Side-chain swaps in a nanobody designed against bacterial ATP synthase subunit delta

Target, ATP synthase subunit delta: MAEKVTIARPYAKAAFEFAREHGALARWSDFLANASAIVTDDRVAKLLLSPRVMPADLVEVIAGVCADSSGESPDKSANETLDEPMSNFLETLAHNRRLALLPQVAAIFETLRADVENIADVQVTSAMVLDDVQRTRLRDALAKRLKREVRLHVDIDPSLIGGAIVRCGDFVIDGSLKARLQRLATELTH

Starting binder, a nanobody (VHH): QVQLQESGGGLVQAGGSLRLSCTTSGFTYKPYLISWFRQAPGEEREFVGAIITSSNSTDYADSVKGRFTISRDNAKNTFYLQMNSLKTEDTAVYYCAALTFPRTPGGWVVPVQYWGQGTQVTVSS

In silico complex, binder last:
């Protein structure tokens, strides 16, 4: 429901800003995903609706599960014990009777995290200097295809005679002619 | 390896009492919720009550509230359903269930519930 997302957004933003300021985005992402899995379980969700079960009792369950390292979690994992800011976050949601919003909080947090971490370094080896228009077209085309902002690293290699080679991780496009760059831009817009 | 064993079922007259036991063993991950369900012939499984193991808080279906009580024996990993003021409509197979939250190798929580085999309770008029 759109109303749940609207209510969840301030909580997700607060968690995101805290996690970013403390270099803990990965730890908070894991915490929120696991907390969301707990509250979406039908058996737990029923207890969230019960007038006899205090939200604090469910905070204890969520915190216990999220801190549980019963031999299956390596010490080098980003998830160690549940620290005080994460416990305080759960308590704030519980106090406002919003533990059921954890799935929406987690989803918004991941969107915010993807936006910050979504820059692709793309290597372009070109036979000739790319002018500003050519660079912008290539950057925009790659950004649409990859769903990320793109940072171009351009090297000039005259031995290519014409065209360019584009590399991003395992992704490689070898365009030896101007038309190949144009075809790539066309494919990424369709 | 994981086992839930119900016991204590039997025949009882209306108005009587009966105590069911659920003995748990073999759990690698702590069960966070122990629940009781029942199923009469031809009907769907019905929630009876639950206990949150970390806080001992309990919740009950309206049909049994005030008559049934869930408790535990920490020394034996045993959970009890005390059934008082029994009625003929309480006749059913009673099951205990345990909810755990194991982690995948990737570290993700996955809810897993285990069931016992059930014990028959018959309330005669």

The site on the target is largely helical. Its nonpolar residues Ile38, Leu47, Val61 and Val65 lie among polar ones, including Asn34, Arg43 and Asp57 in helices and Asp41, Ser50, Arg52 and Asp68 in loops. The binder meets this surface with all three of its binding loops, CDR1, CDR2 and CDR3. Residues are numbered sequentially along each chain, not by an antibody scheme.

All structures and effects on binding are computed estimates, not measurements. Each step applies one or two swaps to the best design so far, called the current lead, and is compared with it.

Step 1 models T58Q+R103L, which appears to impair binding. In CDR3, Arg103 hydrogen-bonds to the backbone of target Val65, Cys66 and Asp68, whereas leucine has no donor in its side chain and simply rests against target Ser69. Binder position 58, in CDR2, only grazes target Arg52 before and after. The lost backbone bonds are thus the likelier cause, even though binder Tyr32 gains a hydrogen bond to target Asp68.

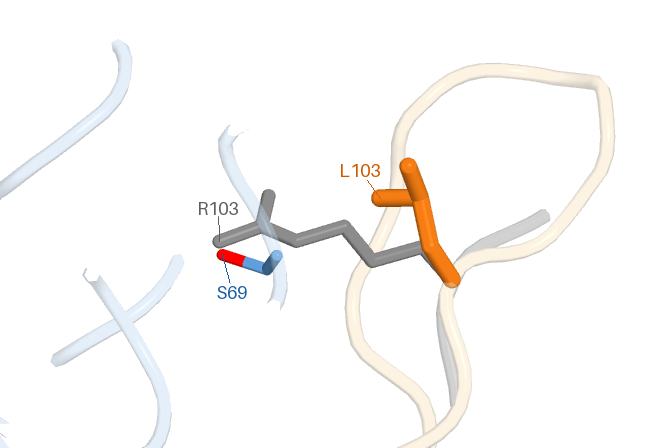
R103L near target Ser69, with the old binder laid onto the new pose, the old side chain in gray, the new one in orange and the target in blue. In every panel, a dashed line is a polar contact in that particular model; the text counts only contacts that most of the models share.

As for I52R in step 2, the binder is predicted to end up binding far worse. Ile52, in CDR2, lies against target Leu47, and the arginine variant cannot be placed reliably on the target. A long, charged side chain is presumably hard to accommodate on this nonpolar patch.

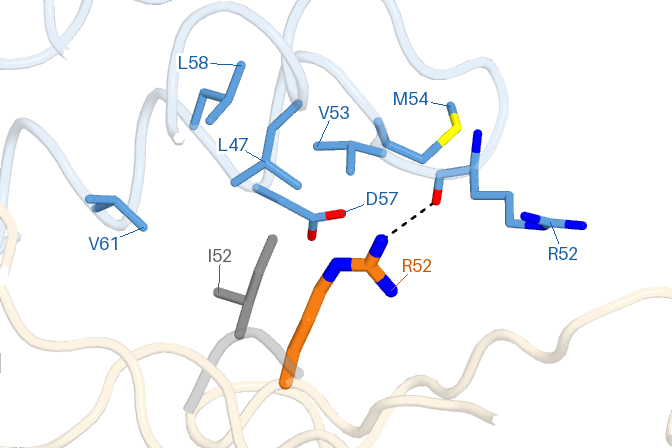
I52R among target Leu47, Val53, Asp57, Leu58 and Val61.

In brief, F101I+V109Y in step 3 seems to hurt predicted binding badly. In the current lead, these CDR3 residues both touch target Val65, with Phe101 also meeting target Ile38 and Val109 meeting target Asn34. The variant has no dependable binding geometry. Isoleucine may cover less surface than the phenyl ring, and tyrosine may crowd the space that valine fills, but the two effects cannot be separated.

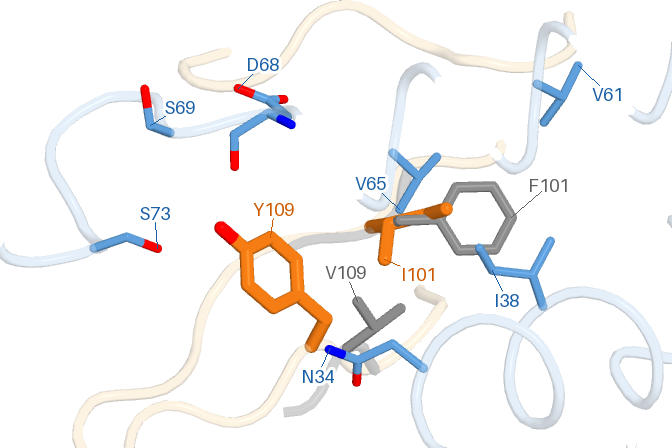
F101I+V109Y laid onto the earlier design's pose, with target Asn34, Ile38, Val61 and Val65.

With P111W in step 4, predicted binding goes down sharply. Pro111, in CDR3, sits against target Asp41, and with tryptophan there the model settles on no convincing complex. The large indole may not fit, and the loop may also miss the backbone restraint that proline supplies.

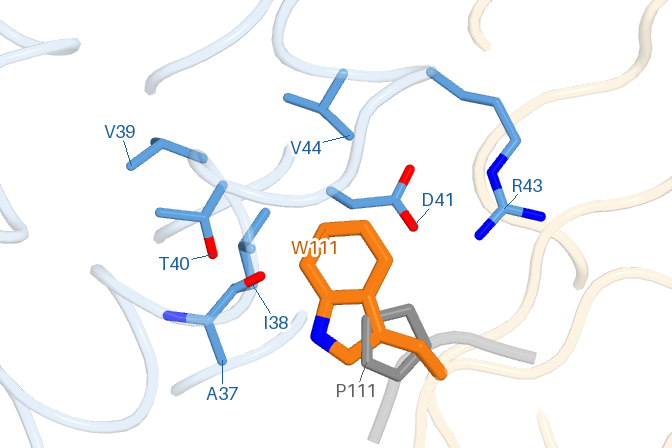
P111W laid onto the earlier design's pose, near target Ala37, Ile38, Asp41, Arg43 and Val44.

Modeled in step 5 is D59E+G107L, and it appears to impair binding severely. Asp59, in CDR2, hydrogen-bonds to target Ser50 and touches target Val53, while Gly107, in CDR3, just brushes target Asn34. The variant's placement is too uncertain for new contacts to be read. Glutamate could overshoot the serine, or leucine could strain a turn that needs glycine's flexibility.

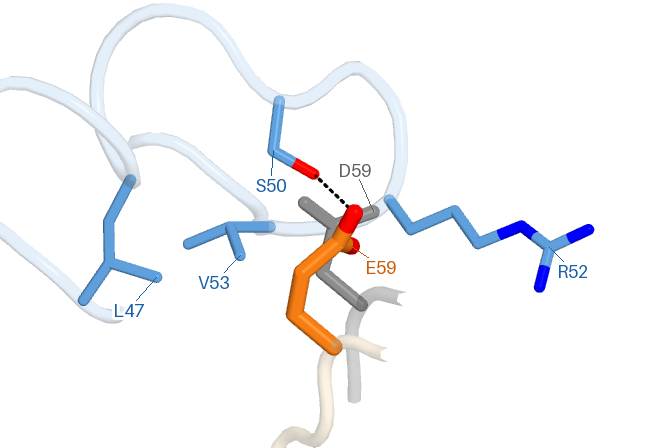
D59E with target Leu47, Ser50, Arg52 and Val53.

As for Y29R+G107H in step 6, the binder is expected to bind worse. In CDR1, Tyr29 lies on target Ser70 and Glu72, and arginine trades these contacts for a salt bridge with target Asp68. Binder His107 only skims target Asp30 and Asn34. The new charge pair is evidently not enough to carry the variant. Steps 5 and 6 both remove Gly107, which suggests that the glycine matters, though neither isolates it.

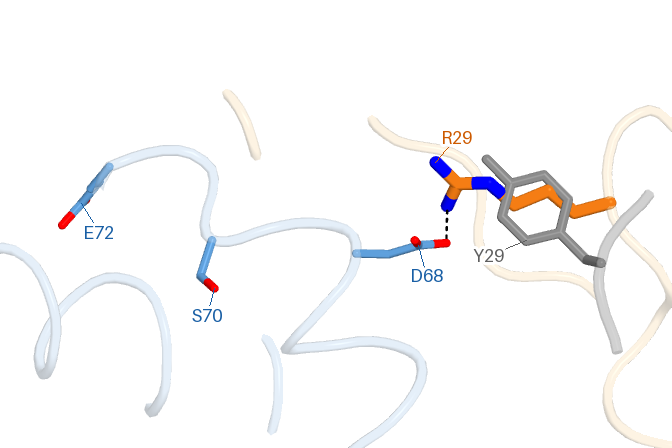
Y29R beside target Asp68, Ser70 and Glu72.

In short, W108R in step 7 seems to help predicted binding. Trp108, in CDR3, rests on target Ala33, while the arginine makes only a glancing contact with target Asn34, so the contacts do not explain the gain. A flexible cation may suit the neighborhood of target Asp30 better than a bulky aromatic ring does. This variant becomes the current lead.

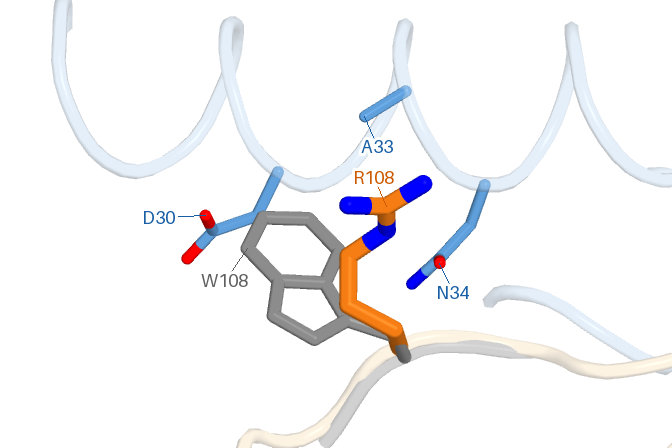
W108R beside target Asp30, Ala33 and Asn34.

With V109T in step 8, computed binding goes down. Threonine keeps valine's backbone hydrogen bond to target Asn34 and its packing against target Asn34 and Val65, and binder Gln113 gains a hydrogen bond to target Arg43. Since the two side chains have nearly the same shape, the probable cost is a hydroxyl placed where a methyl group suits the nonpolar surface.

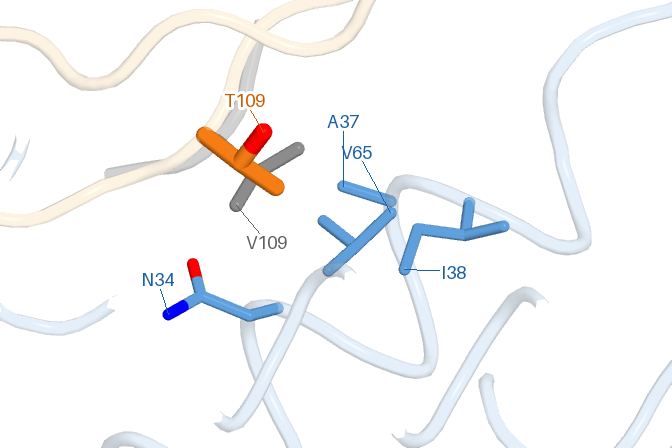
V109T with target Asn34, Ala37, Ile38 and Val65.

Step 9 models T53P+N56G, which appears to enhance binding. Neither CDR2 position keeps a consistent contact with the target before or after, so any explanation is indirect. Proline restricts the backbone and glycine permits tight turns, and either might favor a loop shape that presents the neighboring residues well. Both swaps join W108R in the current lead.

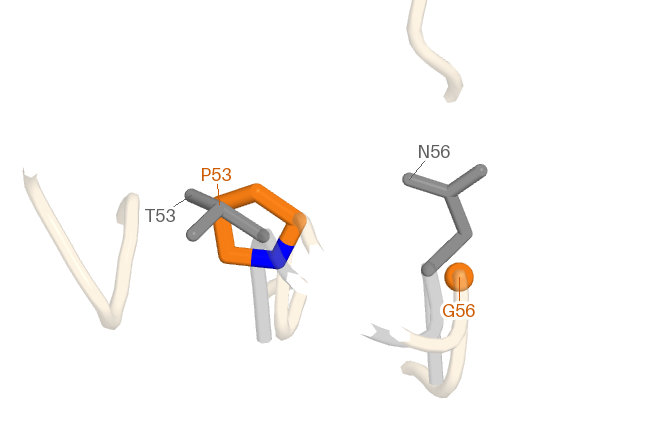
T53P+N56G, with no target residue close enough to be drawn.

As for F27Y in step 10, the binder is predicted to bind about as well as before. Phe27, in CDR1, has no lasting contact with the target, whereas tyrosine reaches target Pro74. Binder Tyr29 also picks up target Glu72, but binder Asp59 loses a salt bridge that it makes with target Arg52 in the current lead. These changes may offset one another, and the swap is not kept.

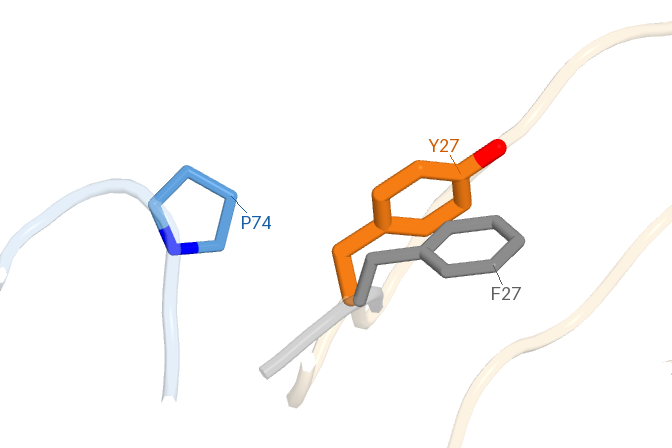
F27Y next to target Pro74.

Put briefly, L33P+S57R in step 11 seems to hurt modeled binding greatly. In CDR1, proline still touches target Leu47 as Leu33 does. In CDR2, arginine replaces the hydrogen bond from Ser57 to target Asp57 with a salt bridge and also reaches target Met54. Other contacts appear, including a hydrogen bond from binder Ser54 to target Glu60, but binder Tyr32 loses its hold on target Gly64 and binder Asp59 its bond to target Ser50. Either swap may shift the binder enough to disturb these contacts.

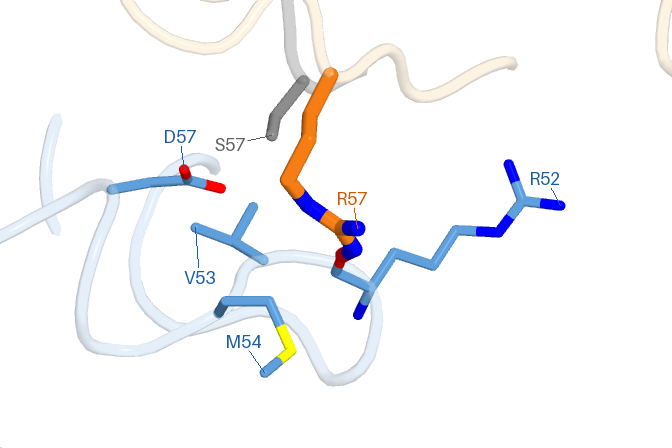
S57R with target Arg52, Val53, Met54 and Asp57.

With F101D in step 12, predicted binding falls steeply. The ring of binder Phe101 lies against target Ile38 and Val65, and the aspartate variant yields no trustworthy complex. A carboxylate there would probably have to shed water with no polar partner in return. This lone swap also makes it plausible that losing the ring contributes to the result of step 3.

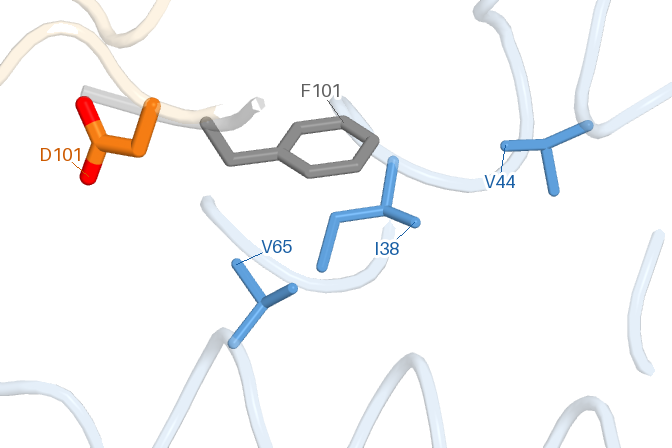
F101D laid onto the earlier design's pose, with target Ile38, Val44 and Val65.

Modeled in step 13 is Y29D+P111N, and it appears to impair binding strongly. Binder Tyr29 touches target Ser70, while aspartate finds no stable partner and brings negative charge toward an acidic target loop. Binder Asn111 stays against target Asp41 and adds a hydrogen bond to it, and binder Gln113 gains one to target Arg43. However, the backbone of binder Gly107 loses its bond to target Asn34. Together with step 4, this hints that Pro111 holds CDR3 in shape, although Asp29 may share the blame.

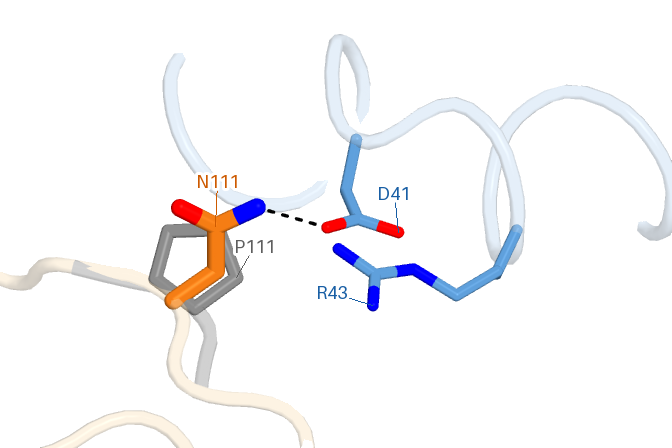
P111N beside target Asp41 and Arg43.

As for I52L in step 14, the binder ends up with better predicted binding. In the current lead, Ile52 now only grazes target Val53, Asp57, Leu58 and Val61, whereas leucine settles against target Leu47 and Val61. Binder Ser54 also gains contact with target Glu60, and binder Arg108 with target Asp30. Moving the branch one carbon outward seems to improve the fit while keeping the nonpolar character that arginine removes in step 2. The swap is carried forward.

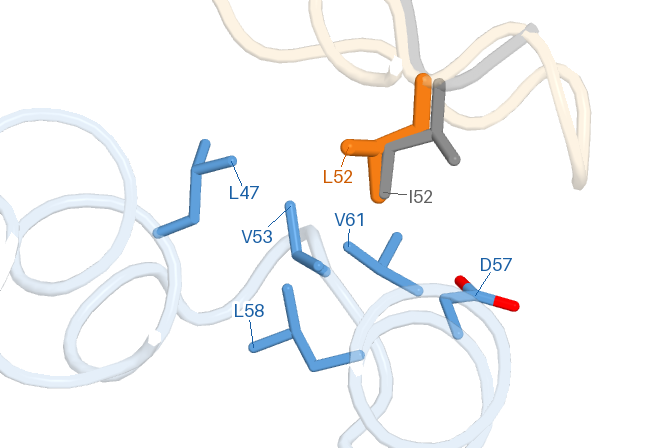
I52L among target Leu47, Val53, Asp57, Leu58 and Val61.

In short, Y29S in step 15 seems neutral for predicted binding. Binder Tyr29 here leans on target Gly71, and serine scarcely reaches target Asp68. The ring changes partners from model to model and appears dispensable, so the losses in steps 6 and 13 more likely come from the added charges or the accompanying swaps. The current lead keeps Tyr29.

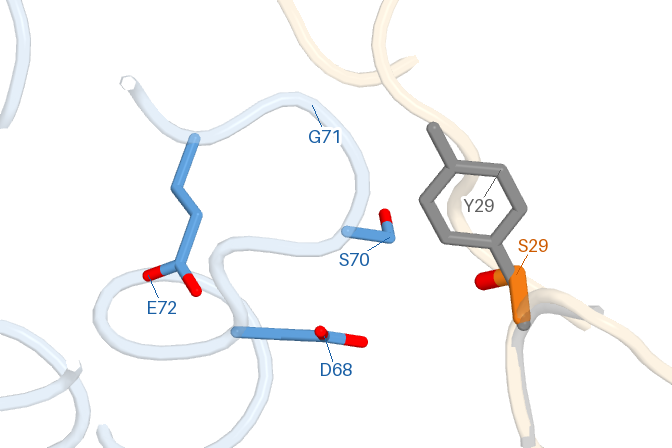
Y29S near target Asp68, Ser70, Gly71 and Glu72.

With T28H in step 16, computed binding stays about where it is. Thr28, in CDR1, touches target Gly71, and histidine makes no persistent contact. This edge of the interface again seems to contribute little, and the swap is not adopted.

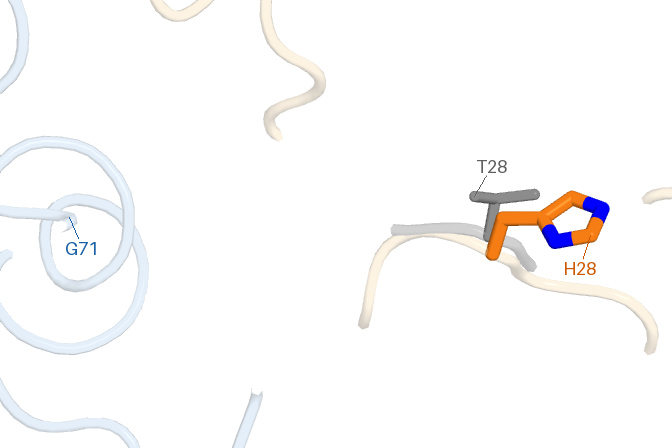
T28H near target Gly71.

Step 17 models S57Y, which appears to impair binding severely. Binder Ser57 hydrogen-bonds to target Asp57, while tyrosine instead lies on target Arg52 and Val53 and bonds to their backbone. Binder Asp59 loses its bond to target Ser50, and the binder's framework residue Lys65 comes away from target Arg52. The Ser50 bond also disappears in step 11, suggesting that a large side chain at binder position 57 displaces useful neighboring contacts.

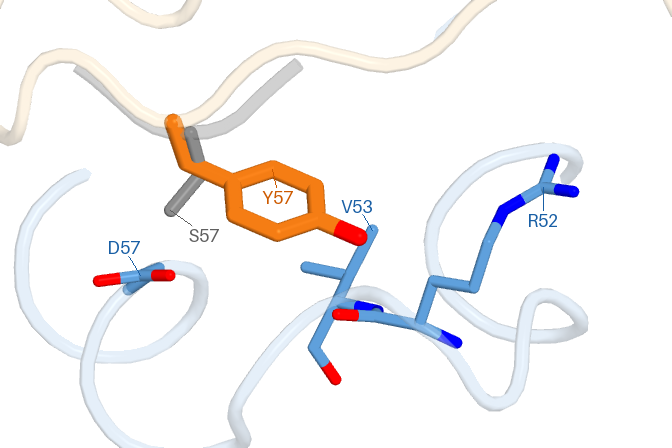
S57Y with target Arg52, Val53 and Asp57.

The best design of the series is that of step 14, which carries I52L+T53P+N56G+W108R. It is predicted to bind far better than the start, and its interface is modeled with confidence.

Final binder: QVQLQESGGGLVQAGGSLRLSCTTSGFTYKPYLISWFRQAPGEEREFVGAILPSSGSTDYADSVKGRFTISRDNAKNTFYLQMNSLKTEDTAVYYCAALTFPRTPGGRVVPVQYWGQGTQVTVSS

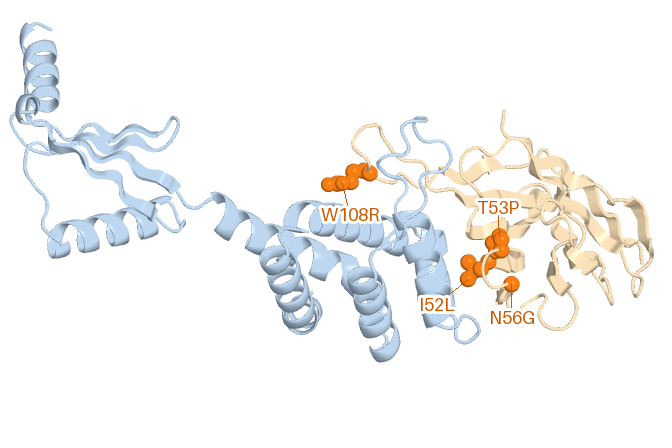
The whole final complex, with the target in pale blue, the binder in pale orange and the side chains that differ from the start as orange spheres.

The predictions favor a binder that covers the target's nonpolar residues with closely fitted hydrophobic side chains. That means phenylalanine at binder position 101 against target Ile38 and Val65, valine at 109 against target Val65, and leucine at 52 against target Leu47 and Val61. Aspartate at 101 and arginine at 52 are strongly disfavored, and even threonine at 109 has a cost. Binder Tyr32 also lies on this surface, though it is never varied.

Around that core, the models favor well-placed polar contacts: a small Ser57 on the binder bonded to target Asp57 and, on the weaker evidence of paired swaps, binder Asp59 bonded to target Ser50 and binder Arg103 to the target backbone at Val65, Cys66 and Asp68. Arginine is preferred to tryptophan at binder position 108, where it forms a salt bridge with target Asp30 in the final model. The binder's loop shape seems to benefit from the Pro53 and Gly56 pair, from Pro111 and possibly from Gly107, while positions 27 to 29 tolerate the single swaps tried. The predictions argue against bulk at binder positions 57 and 111, and against gaining a new hydrogen bond or salt bridge at the expense of the existing fit.